A binder at this site on the chaperone NapD from Desulfobulbaceae faces a mixed chemical problem. It must cover a largely helical patch of leucine, alanine and threonine while accommodating the nearby glutamates, whose charges need either water or a polar partner.

Target sequence: MPIGGAVIAIRPADMETATTQLLALAGVEIHGADQRGNIVAVLETQTCDEMERLLTAINECPLVLHAGLTYLNMEDQLADTVNTRTRPTGEDGAGV

Starting nanobody sequence: QVQLVESGGGLAQAGGSLRLSCAASGRSISNYAMAWFRQPPGKEREFVAAGSRSGRSTYYADSVKGRFTISRDNAKNTVYLQMNSLKPEDTAVYYCAAVRMDYDTGRLIEEYWGQGTQVTVSS

A model of the two together, with the target as the first chain:
Amino acid sequence: MPIGGAVIAIRPADMETATTQLLALAGVEIHGADQRGNIVAVLETQTCDEMERLLTAINECPLVLHAGLTYLNMEDQLADTVNTRTRPTGEDGAGV
Amino acid sequence: QVQLVESGGGLAQAGGSLRLSCAASGRSISNYAMAWFRQPPGKEREFVAAGSRSGRSTYYADSVKGRFTISRDNAKNTVYLQMNSLKPEDTAVYYCAAVRMDYDTGRLIEEYWGQGTQVTVSS
Repeated sequence: MPIGGAVIAIRPADMETATTQLLALAGVEIHGADQRGNIVAVLETQTCDEMERLLTAINECPLVLHAGLTYLNMEDQLADTVNTRTRPTGEDGAGV
Repeated sequence: QVQLVESGGGLAQAGGSLRLSCAASGRSISNYAMAWFRQPPGKEREFVAAGSRSGRSTYYADSVKGRFTISRDNAKNTVYLQMNSLKPEDTAVYYCAAVRMDYDTGRLIEEYWGQGTQVTVSS
């Protein structure tokens, strides 16, 4: 399941209203905010397509100035990365 | 339409506890984030707590964090605010709100408010 860290920028005066609205979006967890209007959130979706749609929806919220991922973990959606010159996916994936 | 009715307010002593209820009717709250706001005497309405549609994710104002707990029971269509370690500064009219956003557009679709319940905390 994709999990992403996000920073969501809000005008400080809108923080309370924006927090409530963001929590109405499935997959949004709010973990903190600063006095400058930056909300730290964790986004969790079932698919990568859902993650893209969720981030788009957050950015379309009128109270959101902008939002971006700070990290994205998609290991459930991706094959293991082969970082060696001789580690072909075929040997590890003989039983795939 | 969703109608929200708060109850459970009243008089408490400092250090005491109250539990507020917000009963919803008209529609299931399973599609709504639920929140509590309060309006202290002579002050603007301020945020207290919010919970996601499932109740899995919550967020609290710093002034109540660790003392108040929002929860919900979707089967009873009710949201709660457990208020512990009450302070005179918690005196306010407490409002329940329900919010639904369009997942595809990020726009507010529905916002409902209750009529409020008075909480008074004496020193």

All structures and binding effects here are computed, not measured. Residues are numbered sequentially along each chain, not by an antibody scheme.

The nanobody initially uses all three binding loops: CDR1 lies against target L23 and A24, CDR2 reaches target E29 and E44, and CDR3 spans target T20 to L25 and touches R53 and L54. Each step makes substitutions in the template, meaning the best design so far, and is compared with it.

If we introduce A35N, should we expect the binder to improve?

Result: No, expect a decline. In CDR1, alanine only grazes target T20, whereas asparagine rests against it. The added contact may not repay the cost of taking a polar amide out of water.

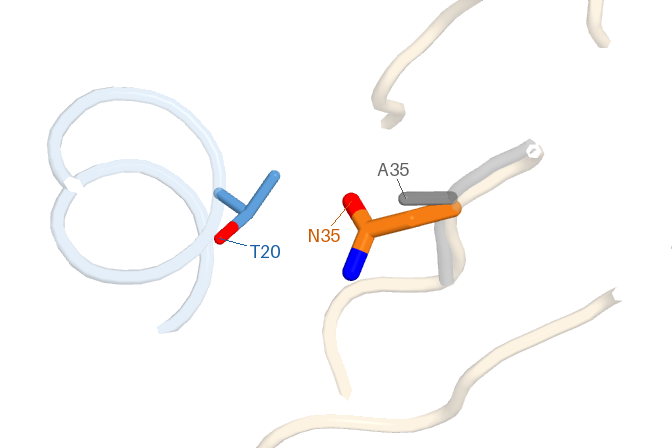
A35N beside target T20, with the old side chain gray, the new one orange and the target's residues blue. Each close-up shows one of several predicted models, with close polar atoms joined by dashes; a bond that most other predictions lack is treated as absent in the text.

How would you characterise the predicted effect of G106D on binding?

Result: Unfavourable. This CDR3 glycine skims target A57, E60, C61 and P62, while aspartate finds no steady partner, perhaps because its charge sits poorly near E60. Binder Y103 gains contact with target L25, but binder M101 loses target A24.

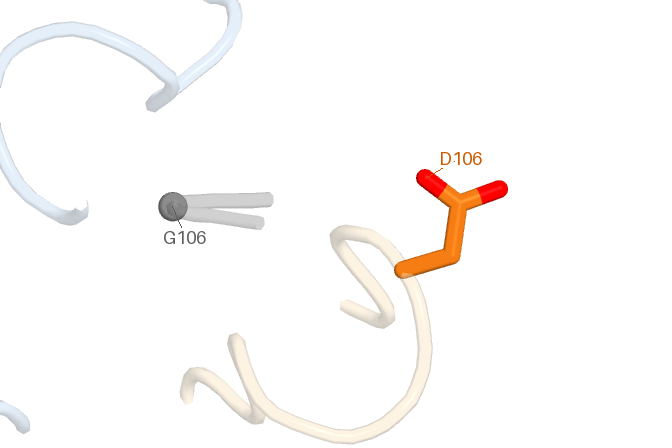
G106D, with the old binder laid onto the new pose and no target residue close enough to draw.

Which way does predicted affinity move with M101T+G106S?

Result: Sharply downward. In the template's CDR3, M101 covers target Q21, A24 and L25. A short threonine may lack that reach, but the variant has no reliable pose, and the serine could also be responsible.

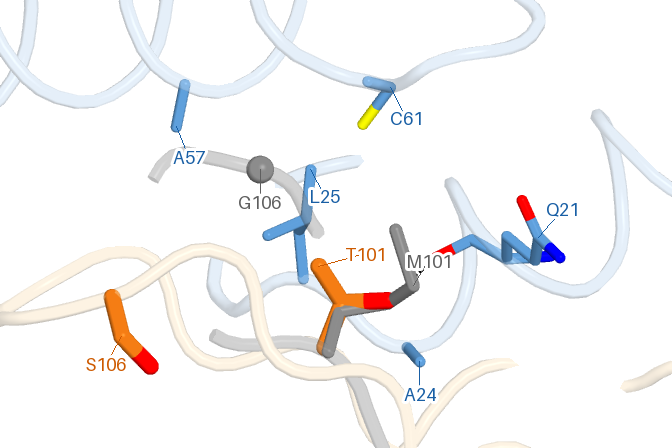
M101T+G106S with target Q21, A24, L25, A57 and C61.

Should we expect Y103L+G106I to improve the binder?

Result: No, expect a large decline. CDR3 gives up the tyrosine that leans on target R53 and L54, and trades a flexible glycine for a branched residue. The complex cannot be modelled with confidence, so contacts cannot tell us which matters more.

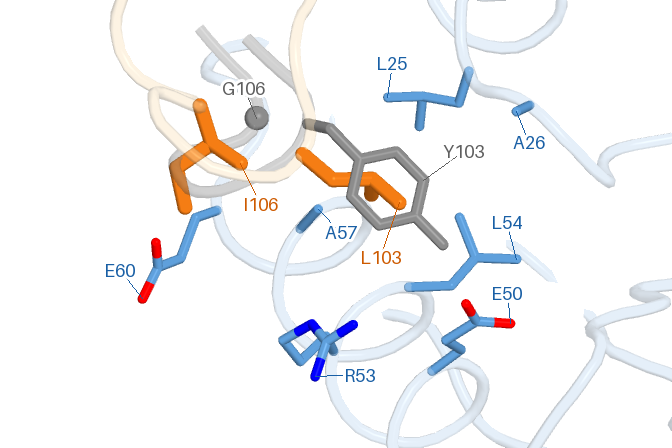
Y103L+G106I with target residues including R53, L54, A57 and E60.

What effect is Y103R predicted to have on binding?

Result: Favourable, and this becomes the template. Where the CDR3 tyrosine meets target R53 and L54, arginine lies along L25, A26, E50 and L54, hydrogen-bonds to the A26 backbone and forms a salt bridge with E50. Its long stem and charged tip appear to suit this mixed surface.

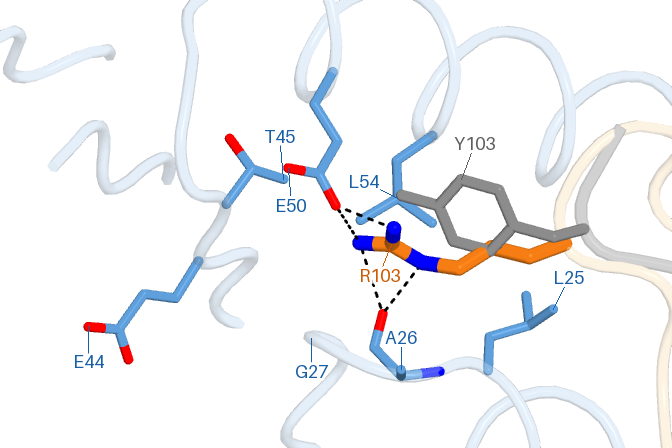
Y103R with target residues including L25, A26, E50 and L54.

In which direction does V99Q move the computed affinity?

Result: Downward. The CDR3 valine sits against target T20 and Q21, while glutamine merely brushes them and A24. Binder R53 gains a backbone hydrogen bond with target L23 and contact with A24, apparently too little to replace the valine's compact fit.

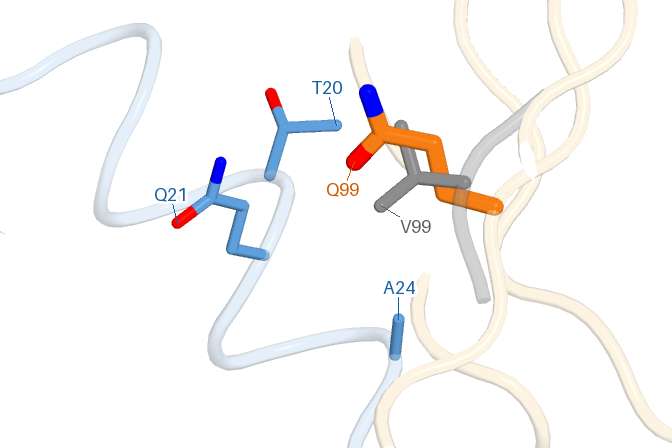
V99Q with target T20, Q21 and A24.

If we introduce R53S+D104E, should we expect better binding?

Result: Yes, improvement is expected, and both substitutions join the template. In CDR3, D104 hardly reaches target A57 and E60, but the longer glutamate forms a salt bridge with target R53. Binder position 53, in CDR2, touches only lightly before and after. Binder R56 loses its bridge to target E44, and binder R103 its contact with target L25. The new bridge may outweigh these losses, though neither substitution is tested alone.

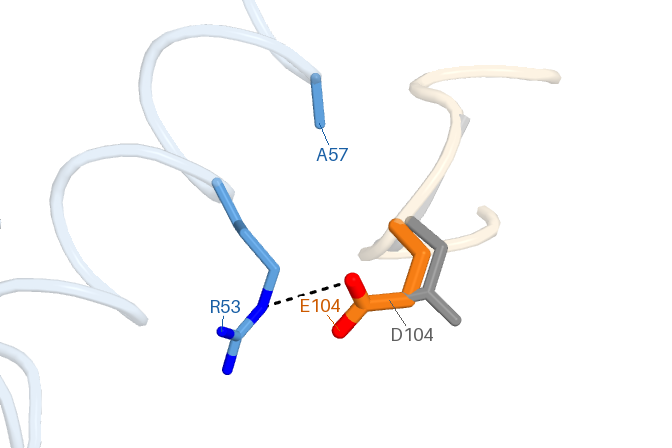
D104E with target R53 and A57.

Characterise the modelled effect of V99F: does binding benefit?

Result: Strongly unfavourable. Valine contacts target T20 and Q21, and phenylalanine keeps only T20. Binder framework residue F47 loses its backbone hydrogen bond to target E16, and binder R103 no longer lies against target E50, suggesting that the bulky ring disturbs the wider fit.

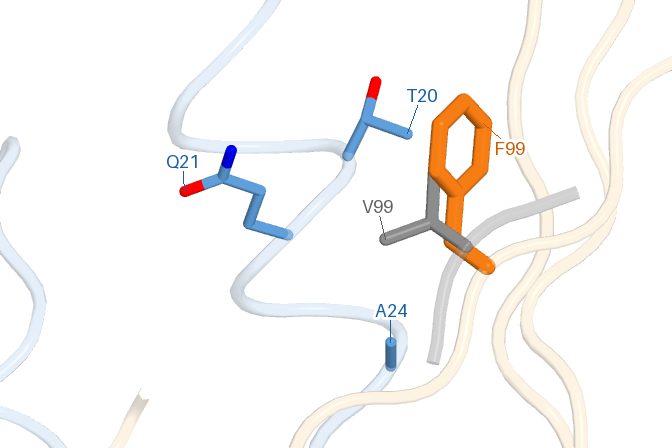
V99F with target T20, Q21 and A24.

Where does predicted affinity go with D102K+R103K?

Result: Far downward. CDR3 position 102 only grazes target L25 with either charge. At 103, lysine gives up arginine's hold on target A26, E50 and L54 for a faint touch on A57. Positive charge alone seems insufficient there, although D102K may contribute.

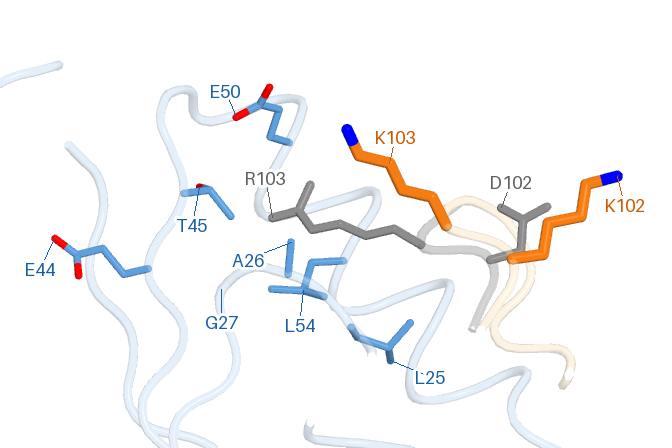
D102K+R103K with target residues including L25, A26, E50 and L54.

Should we expect an improvement from V99F+E104D?

Result: No, expect a steep decline. Phenylalanine brings the same contact losses as before, and the shorter aspartate drops the salt bridge to target R53. Binder R56 regains its bridge to target E44 without rescuing the design. V99F alone already causes a large setback, so the aspartate's share is unclear.

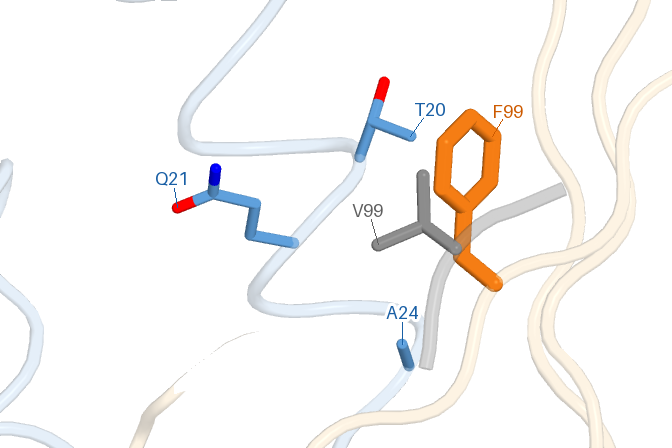
V99F beside target T20, Q21 and A24.

How is A50Y+S57N predicted to affect binding?

Result: Very unfavourably. In CDR2, A50 fits against target T20, while S57 contacts target E29 and hydrogen-bonds to the I30 backbone. Larger side chains may crowd these close approaches, but no dependable pose emerges to show it.

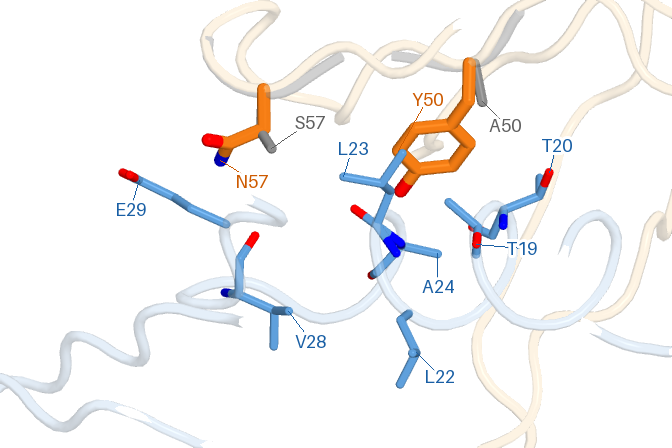
A50Y+S57N laid onto the earlier design's pose, with target residues including T20, L23 and E29.

Which way does computed affinity move with D102S+G106M?

Result: Steeply downward. Both original CDR3 residues touch the target only lightly, D102 at L25 and G106 around A57 and C61. The variant cannot be placed reliably, and these sparse contacts do not explain the drop.

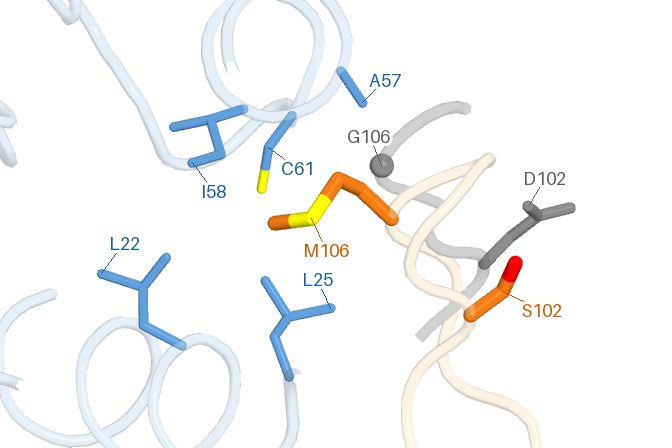
D102S+G106M with target L22, L25, A57, I58 and C61.

If we introduce A50L, should we expect the binder to improve?

Result: No, expect a large decline. Leucine adds target L23 to alanine's contact with T20, but the pose shifts. CDR2 gains contacts with target E29, while binder A33 loses target L23 and binder F47 loses target E16. The extra bulk seems to push the nanobody out of position.

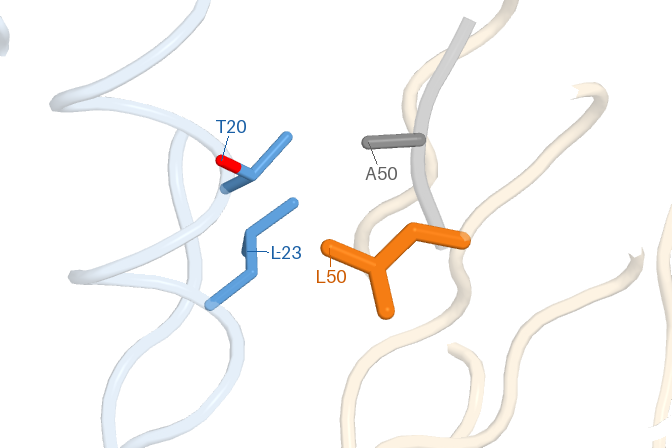
A50L with target T20 and L23.

What is the predicted effect of A33G+S53R on binding?

Result: Favourable, and the pair enters the template. In CDR1, glycine loosens alanine's contact with target L23 and A24. Where serine only skims L23, the restored binder R53 makes a backbone-to-backbone hydrogen bond with it and rests on target A24 and A26. Binder S52 and S54 gain hydrogen bonds to target E29, and binder R56 settles against it. Binder F47 loses its hydrogen bond to target E16, and binder M101 its contact with target A24. A better seated CDR2 plausibly explains the gain, which belongs to the pair.

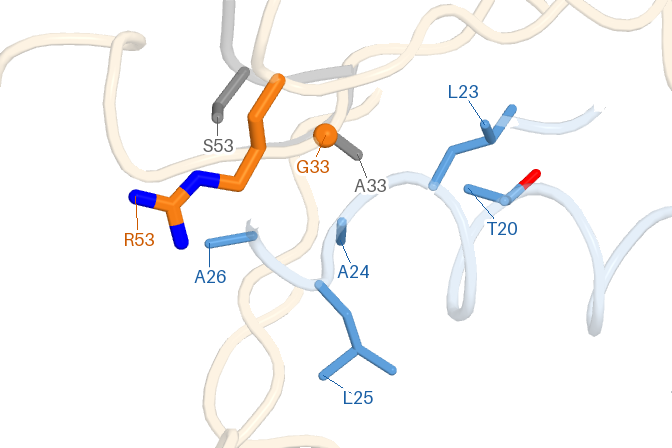
A33G+S53R with target T20, L23, A24, L25 and A26.

In which direction does Y59F+G106M take predicted affinity?

Result: Downward. In CDR2, phenylalanine keeps tyrosine's contacts with target M15 and T19. Methionine turns glycine's light touch into packing against target L25, A57, I58 and C61, but binder R107 loses target P62. The missing hydroxyl or reduced loop flexibility may cost more than the new packing earns.

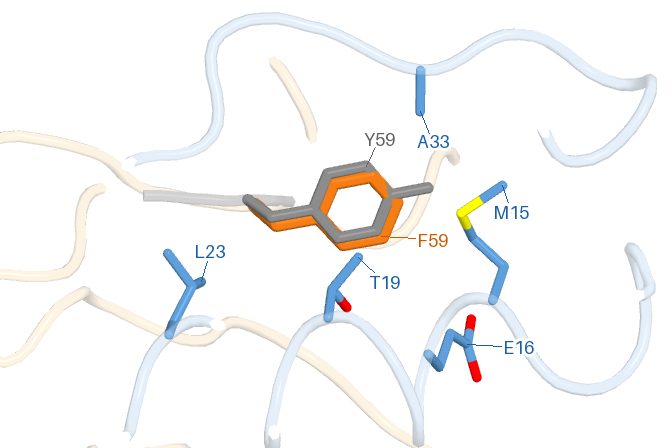
Y59F with target residues including M15, E16 and T19.

Should we expect G51E+S52P to improve binding?

Result: No, expect a severe decline. In CDR2, G51 brushes target L23, while S52 rests on it and hydrogen-bonds to target E29. Proline removes that hydroxyl and glutamate adds bulk and charge. Either could disrupt the loop, though the variant's pose is too uncertain to tell.

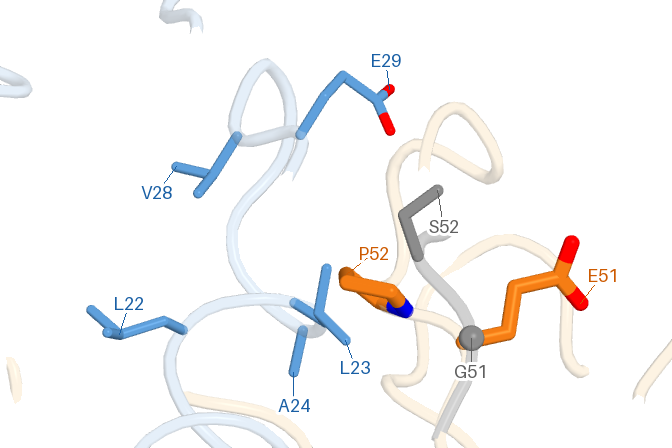
G51E+S52P laid onto the earlier design's pose, with target residues including L23 and E29.

How would you characterise the computed effect of R103A+G106E?

Result: Strongly unfavourable. Alanine retains target L54 but loses arginine's packing and hydrogen bond at target A26. The new glutamate lies near target E60, where repulsion is likely, and binder R107 again loses target P62. Both substitutions may contribute.

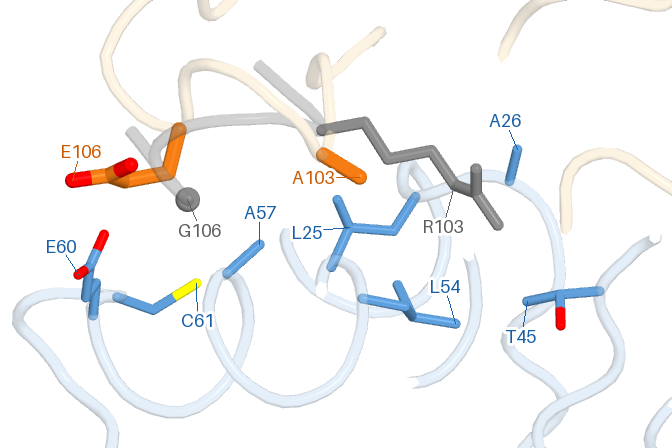
R103A+G106E with target residues including A26, L54 and E60.

Which way does modelled affinity move with R53F+V99T?

Result: Downward. Phenylalanine covers target A24, L25 and A26, but the backbone hydrogen bond with L23 disappears, as does binder S52's contact there. Threonine keeps valine's contact with target A24 and loses T20. Either loss could account for the decline.

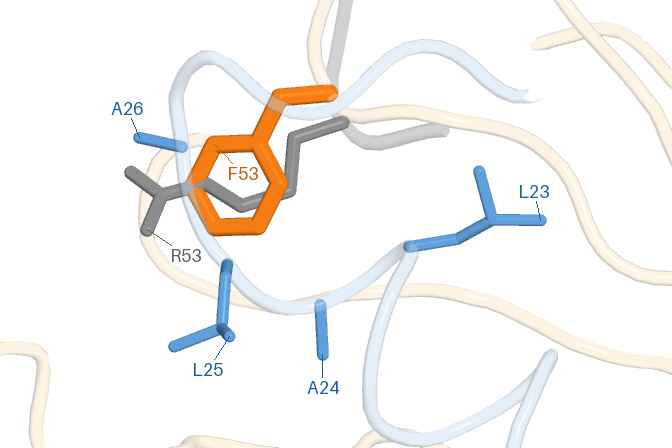
Binder R53F with target L23, A24, L25 and A26.

If we introduce G33F+A35L, should we expect improvement?

Result: No, expect a large decline. The small CDR1 residues lie just within reach of target T20, L23 and A24. Their replacements make no lasting contact and the nanobody adopts a different pose, suggesting that the original has no room for them.

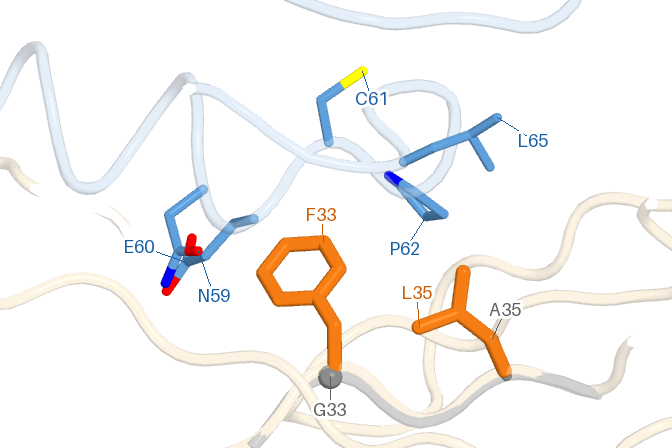
G33F+A35L, with the old binder laid onto the new pose, near target N59, E60, C61, P62 and L65.

The best design overall carries A33G+Y103R+D104E, with position 53 back to arginine. It is predicted to bind far better than the start, through a confidently modelled interface.

Final sequence: QVQLVESGGGLAQAGGSLRLSCAASGRSISNYGMAWFRQPPGKEREFVAAGSRSGRSTYYADSVKGRFTISRDNAKNTVYLQMNSLKPEDTAVYYCAAVRMDRETGRLIEEYWGQGTQVTVSS

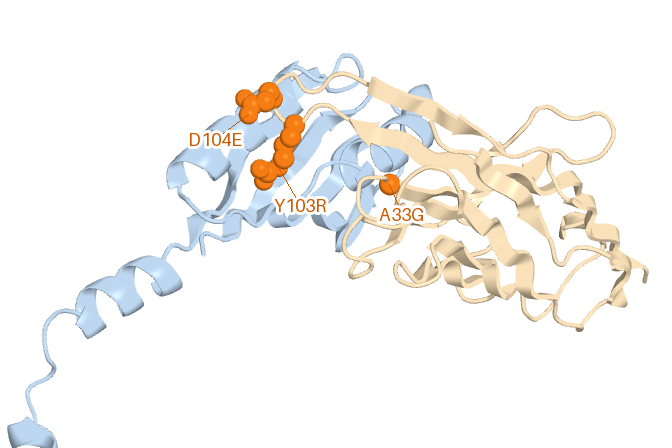
The final complex, with the target pale blue, the binder pale orange and side chains that differ from the start as orange spheres.

The predictions favour a binder whose CDR2 surrounds target E29 with hydrogen-bond donors: serines at 52, 54 and 57, plus R56, which also pairs with target E44. Binder R53 meets the backbone of target L23, while the binder's aromatic F47 and Y59 cover target M15, E16 and T19.

In CDR3, they favour compact, nonpolar V99 and flexible M101 over target T20, Q21, A24 and L25, with R107 against target P62. Arginine at 103, reaching the target's A26 backbone and L54, is the one gain shown in isolation. Glutamate at 104 has support only in combination, and the salt bridges first seen at 103 and 104 are not among the final contacts.

The predictions also favour keeping binder positions 33, 35 and 50 small and retaining glycine at 106, although several of those tests involve paired substitutions. They discourage a large ring or polar amide at 99, acidic residues at 106, and added bulk that gains local contacts while loosening the rest of the interface.